The target is a DUF1993 domain-containing protein from Alteromonas sediminis, possibly a single domain of it: MHRLILVNYWNKECWTLLTLFELTVPNYLRVINATIKVMEKGAEYLQGKGVDLDEIVTMQLADDMQPFSFQVTIVYHQAVNGMKGLLEGEFSPPQPVEKMSYSELIDYLKTGVTELSGFSEGQINARSNQPMYFKYADKSIPFTTENFVLAFTYPNLYFHATTIYDMLRMKGVPLGKPDFMGRLPIGLPE

The starting design is an 86-residue minibinder: MSEEEAARDFSRQMARRLAAKLAAVPLDSDDDEAVEDIAFEFMQLAMYTQEMGVPSGLSDETVDRIFDLFERYLERKARRRRRRRR

In silico complex, binder last:
Amino acid sequence: MHRLILVNYWNKECWTLLTLFELTVPNYLRVINATIKVMEKGAEYLQGKGVDLDEIVTMQLADDMQPFSFQVTIVYHQAVNGMKGLLEGEFSPPQPVEKMSYSELIDYLKTGVTELSGFSEGQINARSNQPMYFKYADKSIPFTTENFVLAFTYPNLYFHATTIYDMLRMKGVPLGKPDFMGRLPIGLPE
Amino acid sequence: MSEEEAARDFSRQMARRLAAKLAAVPLDSDDDEAVEDIAFEFMQLAMYTQEMGVPSGLSDETVDRIFDLFERYLERKARRRRRRRR
Repeated sequence: MHRLILVNYWNKECWTLLTLFELTVPNYLRVINATIKVMEKGAEYLQGKGVDLDEIVTMQLADDMQPFSFQVTIVYHQAVNGMKGLLEGEFSPPQPVEKMSYSELIDYLKTGVTELSGFSEGQINARSNQPMYFKYADKSIPFTTENFVLAFTYPNLYFHATTIYDMLRMKGVPLGKPDFMGRLPIGLPE
Repeated sequence: MSEEEAARDFSRQMARRLAAKLAAVPLDSDDDEAVEDIAFEFMQLAMYTQEMGVPSGLSDETVDRIFDLFERYLERKARRRRRRRR
């Protein structure tokens, strides 16, 4: 369902509010695509320096933080399974994933791009302002769809994407803020 | 230490931190930020342990208490919304 601006008499030419689709899929795609490019740049640079990428896959920023591979799989989970959960009304913790090499992690994110591109805009927009539950066994924590996206999915997505960027940056990969930001949606609607 | 044993150790550490936060919050607390923090920490633990295929490190009693806090929190928010509408 599209969110319509309830324009008053004096402001008939306002832009429409963002739809739930516009808040999710294109933005999730921007983050994942930027993360893929960051990781591809990382692989090229580190291999050129003779670094074993298996060591990158298992590296941790701190002893009590998850490894690089977990950061990547959570980016996938937050985006792809977050959209599935938005459509179904329930988001669950991720299922275990098999151990992956650095290149397999890139391919994993690329499958996420394909999956995100396949979600129906109409089905997403029909979920606007609907219940969405974080599920754990027979228990649940309730959100609205928009609150889950803005307060749970986005912070987690950016946190883990930033962690990936920072891990590679600390290893000397010549990354800058533009690599993390990706393609900015510059411009105004027609 | 194997990857599975390391994941179990991390999950136990996370569970201990969560249990300490829970112990500091009475069931009848009106400290919404503390309950929201517990909710977030619980979701993080659940995310990690499910992905890694390891136990959460939380007893059923602890999980039940966490959700008792959530239910009371939701009731307080609902009561506040009804009062605002009047």

The site on the target combines helical residues such as F70, T73 and H77, a strand region carrying F134, Y136, K139 and I141, and loops that include a proline-rich stretch from F91 to K99. The binder lays its second helix across this surface, with its third helix against the strands and its first at the edge. All structures and outcomes here are computed predictions, with no affinity measurements behind them.

What happens when the binder changes A to R at position 6 and E to W at position 51? The pair ranks higher than the starting design and becomes the incumbent. Position 6, in the first helix, makes no lasting contact with the target as either residue. In the second helix, E51 lies against the target's F70, P94 and V97 and hydrogen bonds to T73. W51 keeps all of this and also presses against T73. A broad indole ring plausibly suits these mostly nonpolar neighbors better than a carboxylate, although the mutations arrive together and neither can take sole credit.

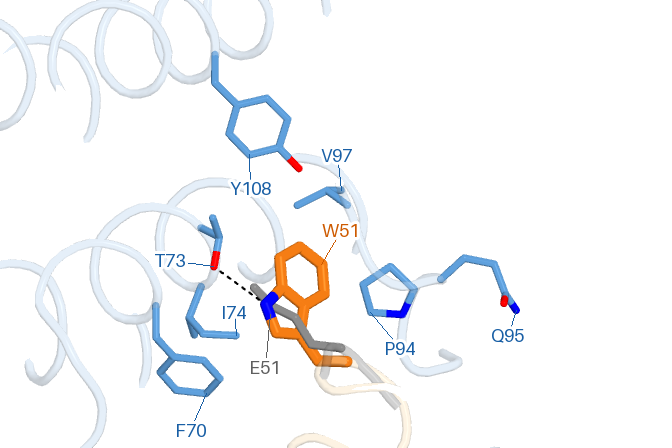
E to W at position 51 near the target's F70, T73, P94 and V97, with the old side chain in gray, the new one in orange and target residues in blue. Only one of the repeated predictions is pictured each time, with dashes for its possible hydrogen bonds; the text counts only contacts that most of the models share.

How does the design fare with Q to Y at position 50 and W to L at position 51? It is inferior by the score, so the incumbent stays. Y50 rests on the target's P93, just as Q50 does. L51 keeps P94 and V97 and reaches I74, but gives up F70 and T73, hydrogen bond included, while the binder's M47 slips off P93. Leucine has no polar side-chain group and covers less surface than tryptophan, which may explain the drop, though the tyrosine could contribute too.

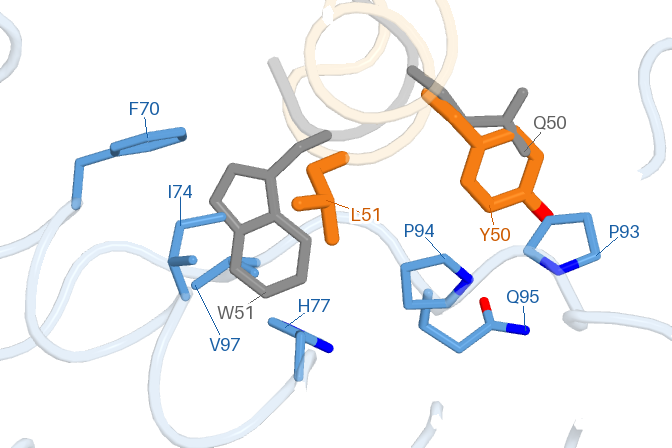
W to L at position 51 and Q to Y at position 50, with the target's F70, I74, P93, P94 and V97.

What about E to D at position 3? The ranking is essentially unchanged, and the incumbent keeps E3. This first-helix residue forms a salt bridge with the target's K99, and aspartate forms it too. The pairing seems to tolerate an acid that is one carbon shorter.

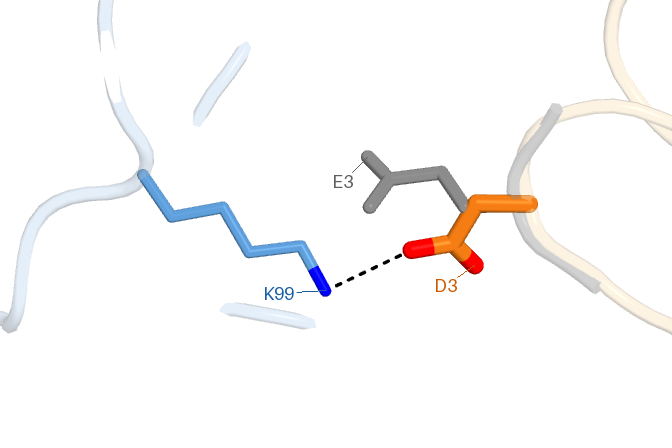
E to D at position 3 beside the target's K99.

What does F to H at position 42 do? This mutation is predicted to destabilize the complex severely, and it is dropped. F42, in the second helix, leans on the target's Y136. With histidine there is no reliable binding pose, so there are no new contacts to read. One reasonable inference is that a polar ring is a poor substitute for a nonpolar side chain against this tyrosine.

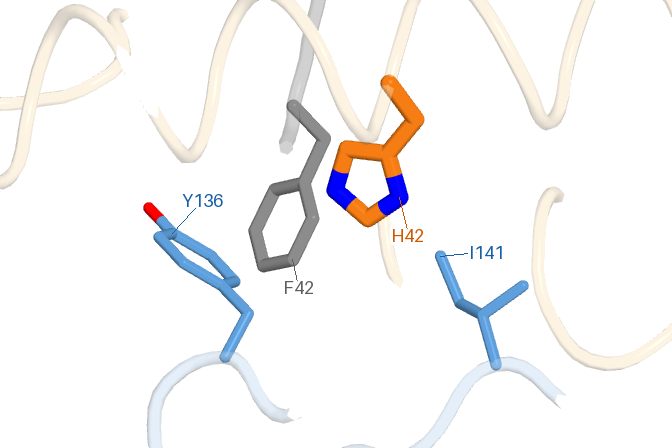
F to H at position 42 with the target's Y136 and I141.

The next round pairs Q to E at position 44 with F to H at position 67; what is the result? The variant ranks far lower and is set aside. Q44, in the second helix, has no regular partner on the target, whereas F67 in the third helix covers the target's K139, S140 and I141. The variant cannot be placed with confidence. Losing a hydrophobic ring over that strand is a likely cause, but the added negative charge cannot be ruled out.

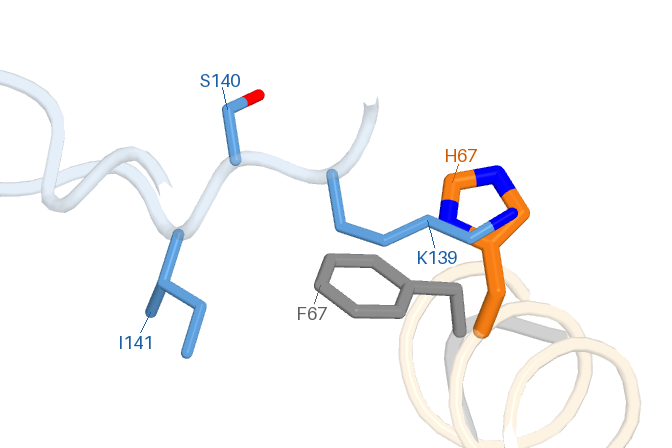
F to H at position 67 with the target's K139, S140 and I141.

How does G to V at position 53 turn out? It is predicted to diminish binding sharply, and glycine stays. G53 sits in the loop after the binder's second helix and only grazes the target's P96. The valine variant has no dependable pose. Glycine can adopt backbone angles that a branched residue resists, so valine may distort the turn, crowd the target, or both.

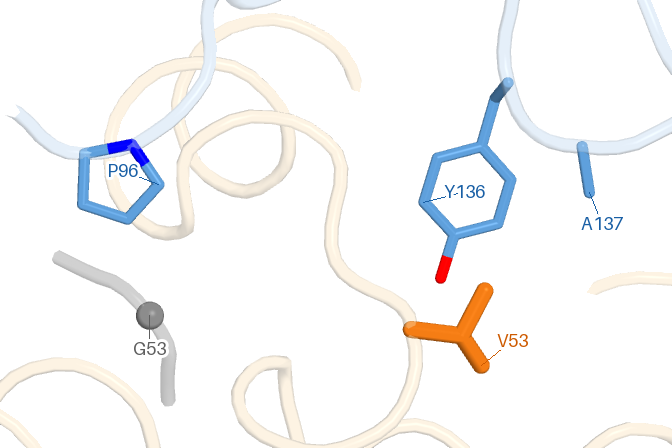
G to V at position 53, with the variant laid onto the earlier design's pose near the target's P96, Y136 and A137.

And M to A at position 43? The design is far inferior by the score and goes no further. From the second helix, M43 reaches into a hydrophobic cluster formed by the target's F134, I141, F143 and F152. With alanine, the binder's position becomes uncertain. A methyl group cannot fill the space that a long, flexible methionine does, and because this mutation comes alone, it is good evidence that M43 anchors the modelled interface.

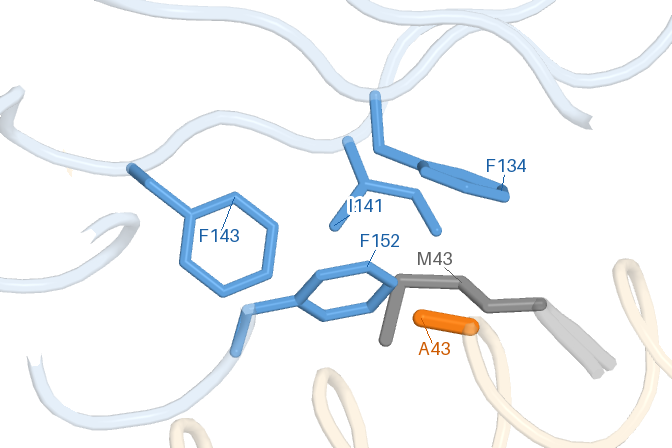
M to A at position 43 among the target's F134, I141, F143 and F152.

What comes of F to L at position 42? This mutation is predicted to stabilize the complex, and it joins the incumbent. L42 meets the target's Y136 as the phenylalanine did, and the binder's F67 now reaches Y136 as well. Elsewhere, W51 loses its close packing with T73 and V97. Leucine is smaller than phenylalanine but, unlike histidine, entirely nonpolar, so it may let the second and third helices settle around the tyrosine more comfortably.

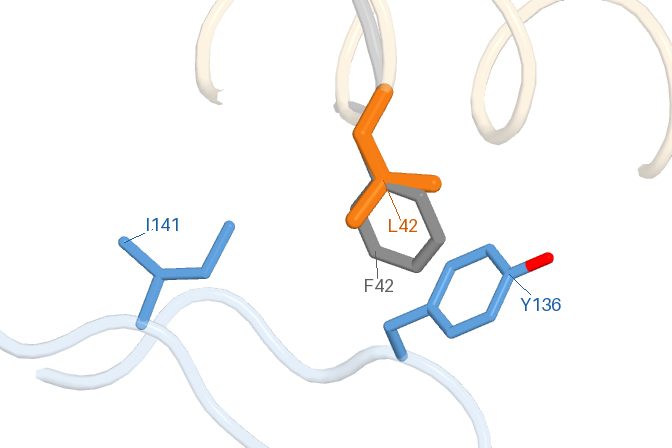
F to L at position 42 with the target's Y136 and I141.

Where does F to V at position 10 leave the design? It ranks about level with the incumbent, which retains F10. That first-helix ring touches the target's D64, and the shorter valine has no sustained contact. A phenyl ring against an acidic loop residue is not an especially favorable match, so there may be little to lose.

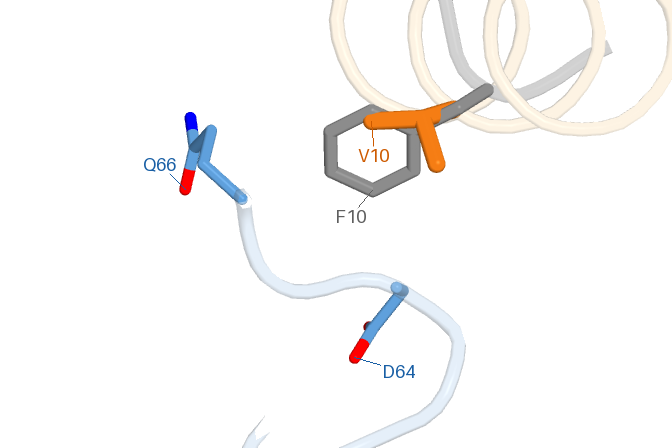
F to V at position 10 near the target's D64 and Q66.

What is the effect of E to I at position 3? The variant ranks lower and is not kept. The salt bridge to the target's K99 disappears, and isoleucine finds no replacement partner. W51 regains its packing against T73, without making up the difference. Together with the neutral result for aspartate, this suggests that negative charge matters more here than exact length.

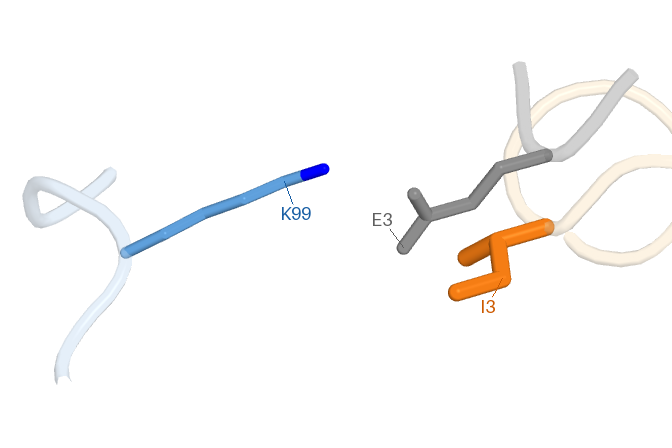
E to I at position 3 beside the target's K99.

How do A to G at position 39 and M to Y at position 52, both in the second helix, perform together? They are predicted to diminish binding, and the incumbent stands. Position 39 just brushes the target's I141 either way. Y52 makes a hydrogen bond to the target's Q66, where M52 had no consistent contact. Meanwhile W51 packs against T73 and V97 again but loses its hydrogen bond to T73. That loss, or glycine's tendency to loosen a helix, could outweigh the new bond; this round cannot separate them.

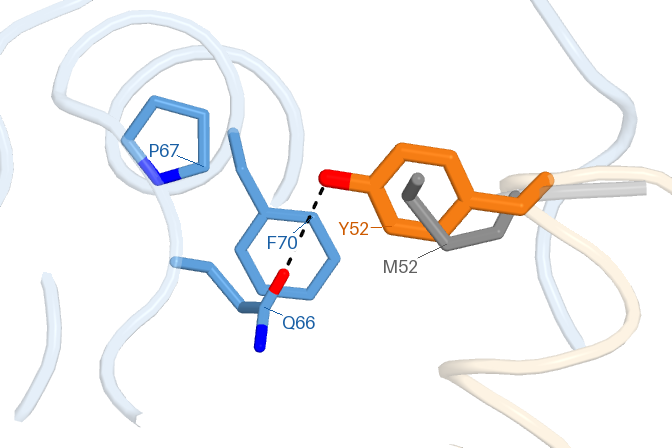
M to Y at position 52 with the target's Q66, P67 and F70.

What follows from Y to K at position 48? The new design is superior by the score and takes over as the incumbent. Y48, in the second helix, lies against the target's Q66, while K48 contacts both Q66 and F70. The binder's W51 also gains the target's P67, and its loop residue S56 forms a hydrogen bond to Y136. No salt bridge appears for the lysine, so the benefit may come from its slim, flexible chain fitting along F70 and letting the binder seat itself a little differently.

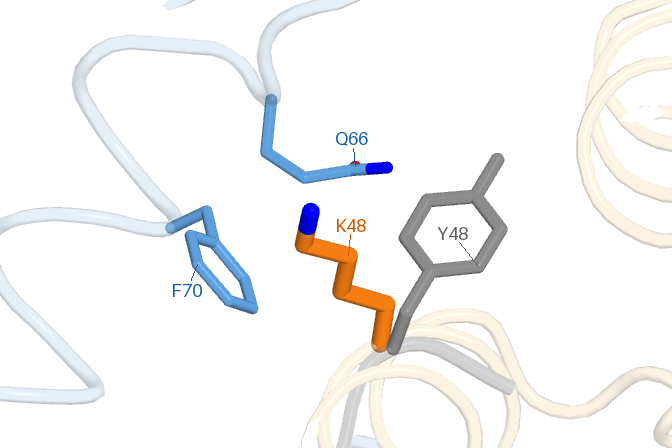
Y to K at position 48 with the target's Q66 and F70.

What happens with F to A at position 10? Predicted binding holds roughly steady, and the mutation is not adopted. As with valine, the contact with the target's D64 vanishes. Since both smaller residues are tolerated, the ring appears to contribute little to this interface.

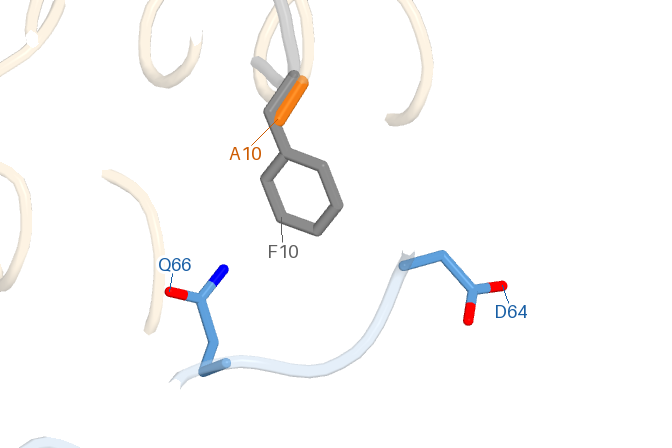
F to A at position 10 near the target's D64 and Q66.

How about A to S at position 7? The score hardly moves, so A7 remains. Neither residue at this first-helix position stays in touch with the target, and the added hydroxyl has no evident partner there.

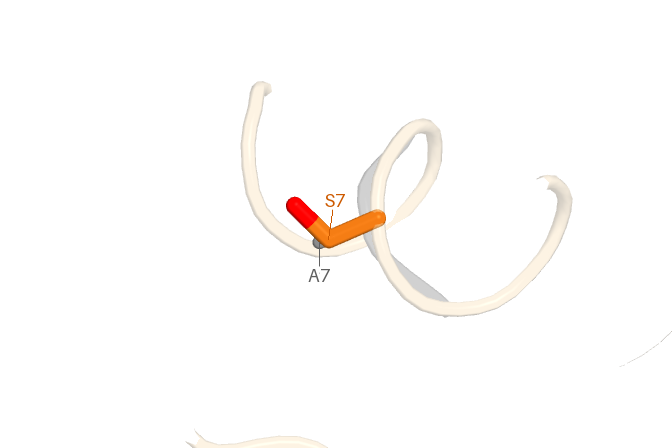
A to S at position 7, with no target residue close enough to be drawn.

What do M to Q at position 14 and L to F at position 42 do in combination? They are predicted to destabilize the complex greatly, and both are discarded. M14, in the first helix, has no persistent target contact, L42 sits against the target's Y136, and the variant yields no trustworthy pose. Restoring phenylalanine undoes an earlier gain, but the starting design accommodates F42, so that alone is an unconvincing explanation for so large a fall. Glutamine might disturb the binder's own packing, though the contacts do not settle the matter.

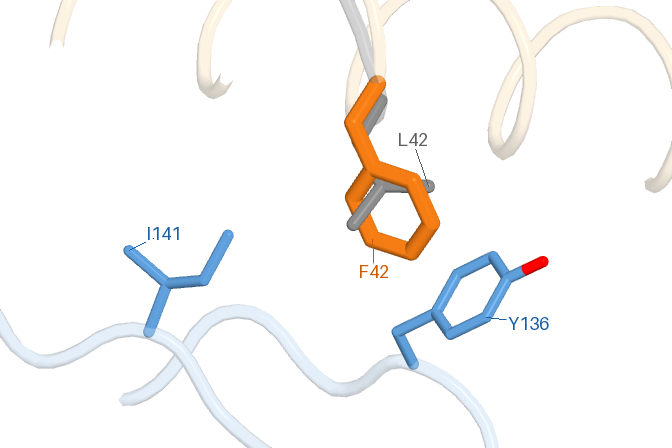
L to F at position 42, with the variant laid onto the earlier design's pose beside the target's Y136 and I141.

What is the outcome of L to S at position 42 with G to A at position 53? The pair ranks much lower, leaving the incumbent in place. S42 no longer holds on to the target's Y136, while A53 sits more firmly against P96 than glycine does. The binder also loses the hydrogen bond from S56 to Y136 and the contact between V63 and K139. The result fits the earlier trouble with both a polar residue at 42 and a side chain at 53, so either mutation or both may be responsible.

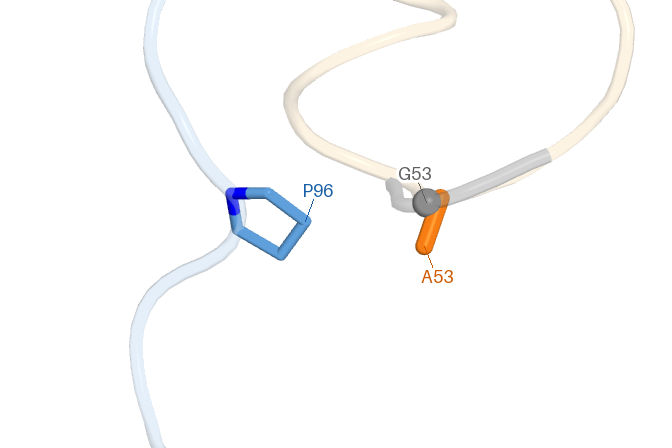
G to A at position 53 beside the target's P96.

The best design overall carries A to R at position 6, F to L at position 42, Y to K at position 48 and E to W at position 51. It ranks far higher than the starting design, and its interface is predicted with confidence.

Its sequence is: MSEEERARDFSRQMARRLAAKLAAVPLDSDDDEAVEDIAFELMQLAMKTQWMGVPSGLSDETVDRIFDLFERYLERKARRRRRRRR

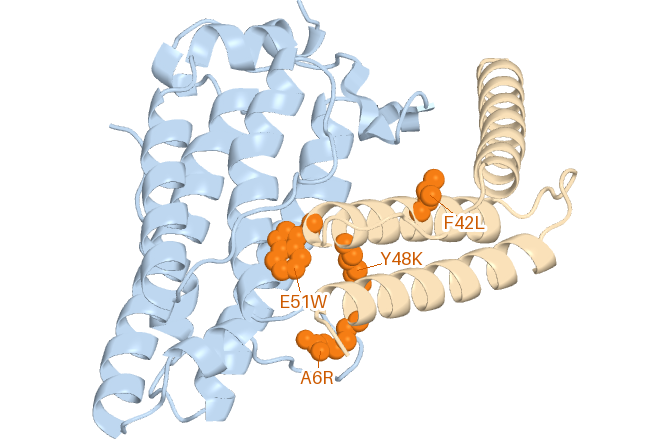
The whole final complex, with the target in pale blue, the binder in pale orange and the side chains that differ from the start as orange spheres.

For this target, the predictions favor a second helix with a hydrophobic center. Binder position 43 wants a long nonpolar side chain to reach the target's F134, I141, F143 and F152, and position 42 does best with leucine against Y136. M47, never varied, spans the surface from the target's I74 and H77 to P93 and F134. The best design has tryptophan at 51, covering the target's F70 and P94 while hydrogen bonding to T73, and a flexible lysine at 48 beside Q66 and F70. In the third helix, F67 over the target's strands looks worth keeping, although it was only changed as part of a pair.

At the edges, the predictions favor an acid at binder position 3 for the target's K99 and glycine in the loop at 53, while positions 7 and 10 tolerate the small residues tried. They argue against cutting position 43 down to alanine, putting a polar residue at 42, or accepting a new contact at the rim at the expense of those already in place.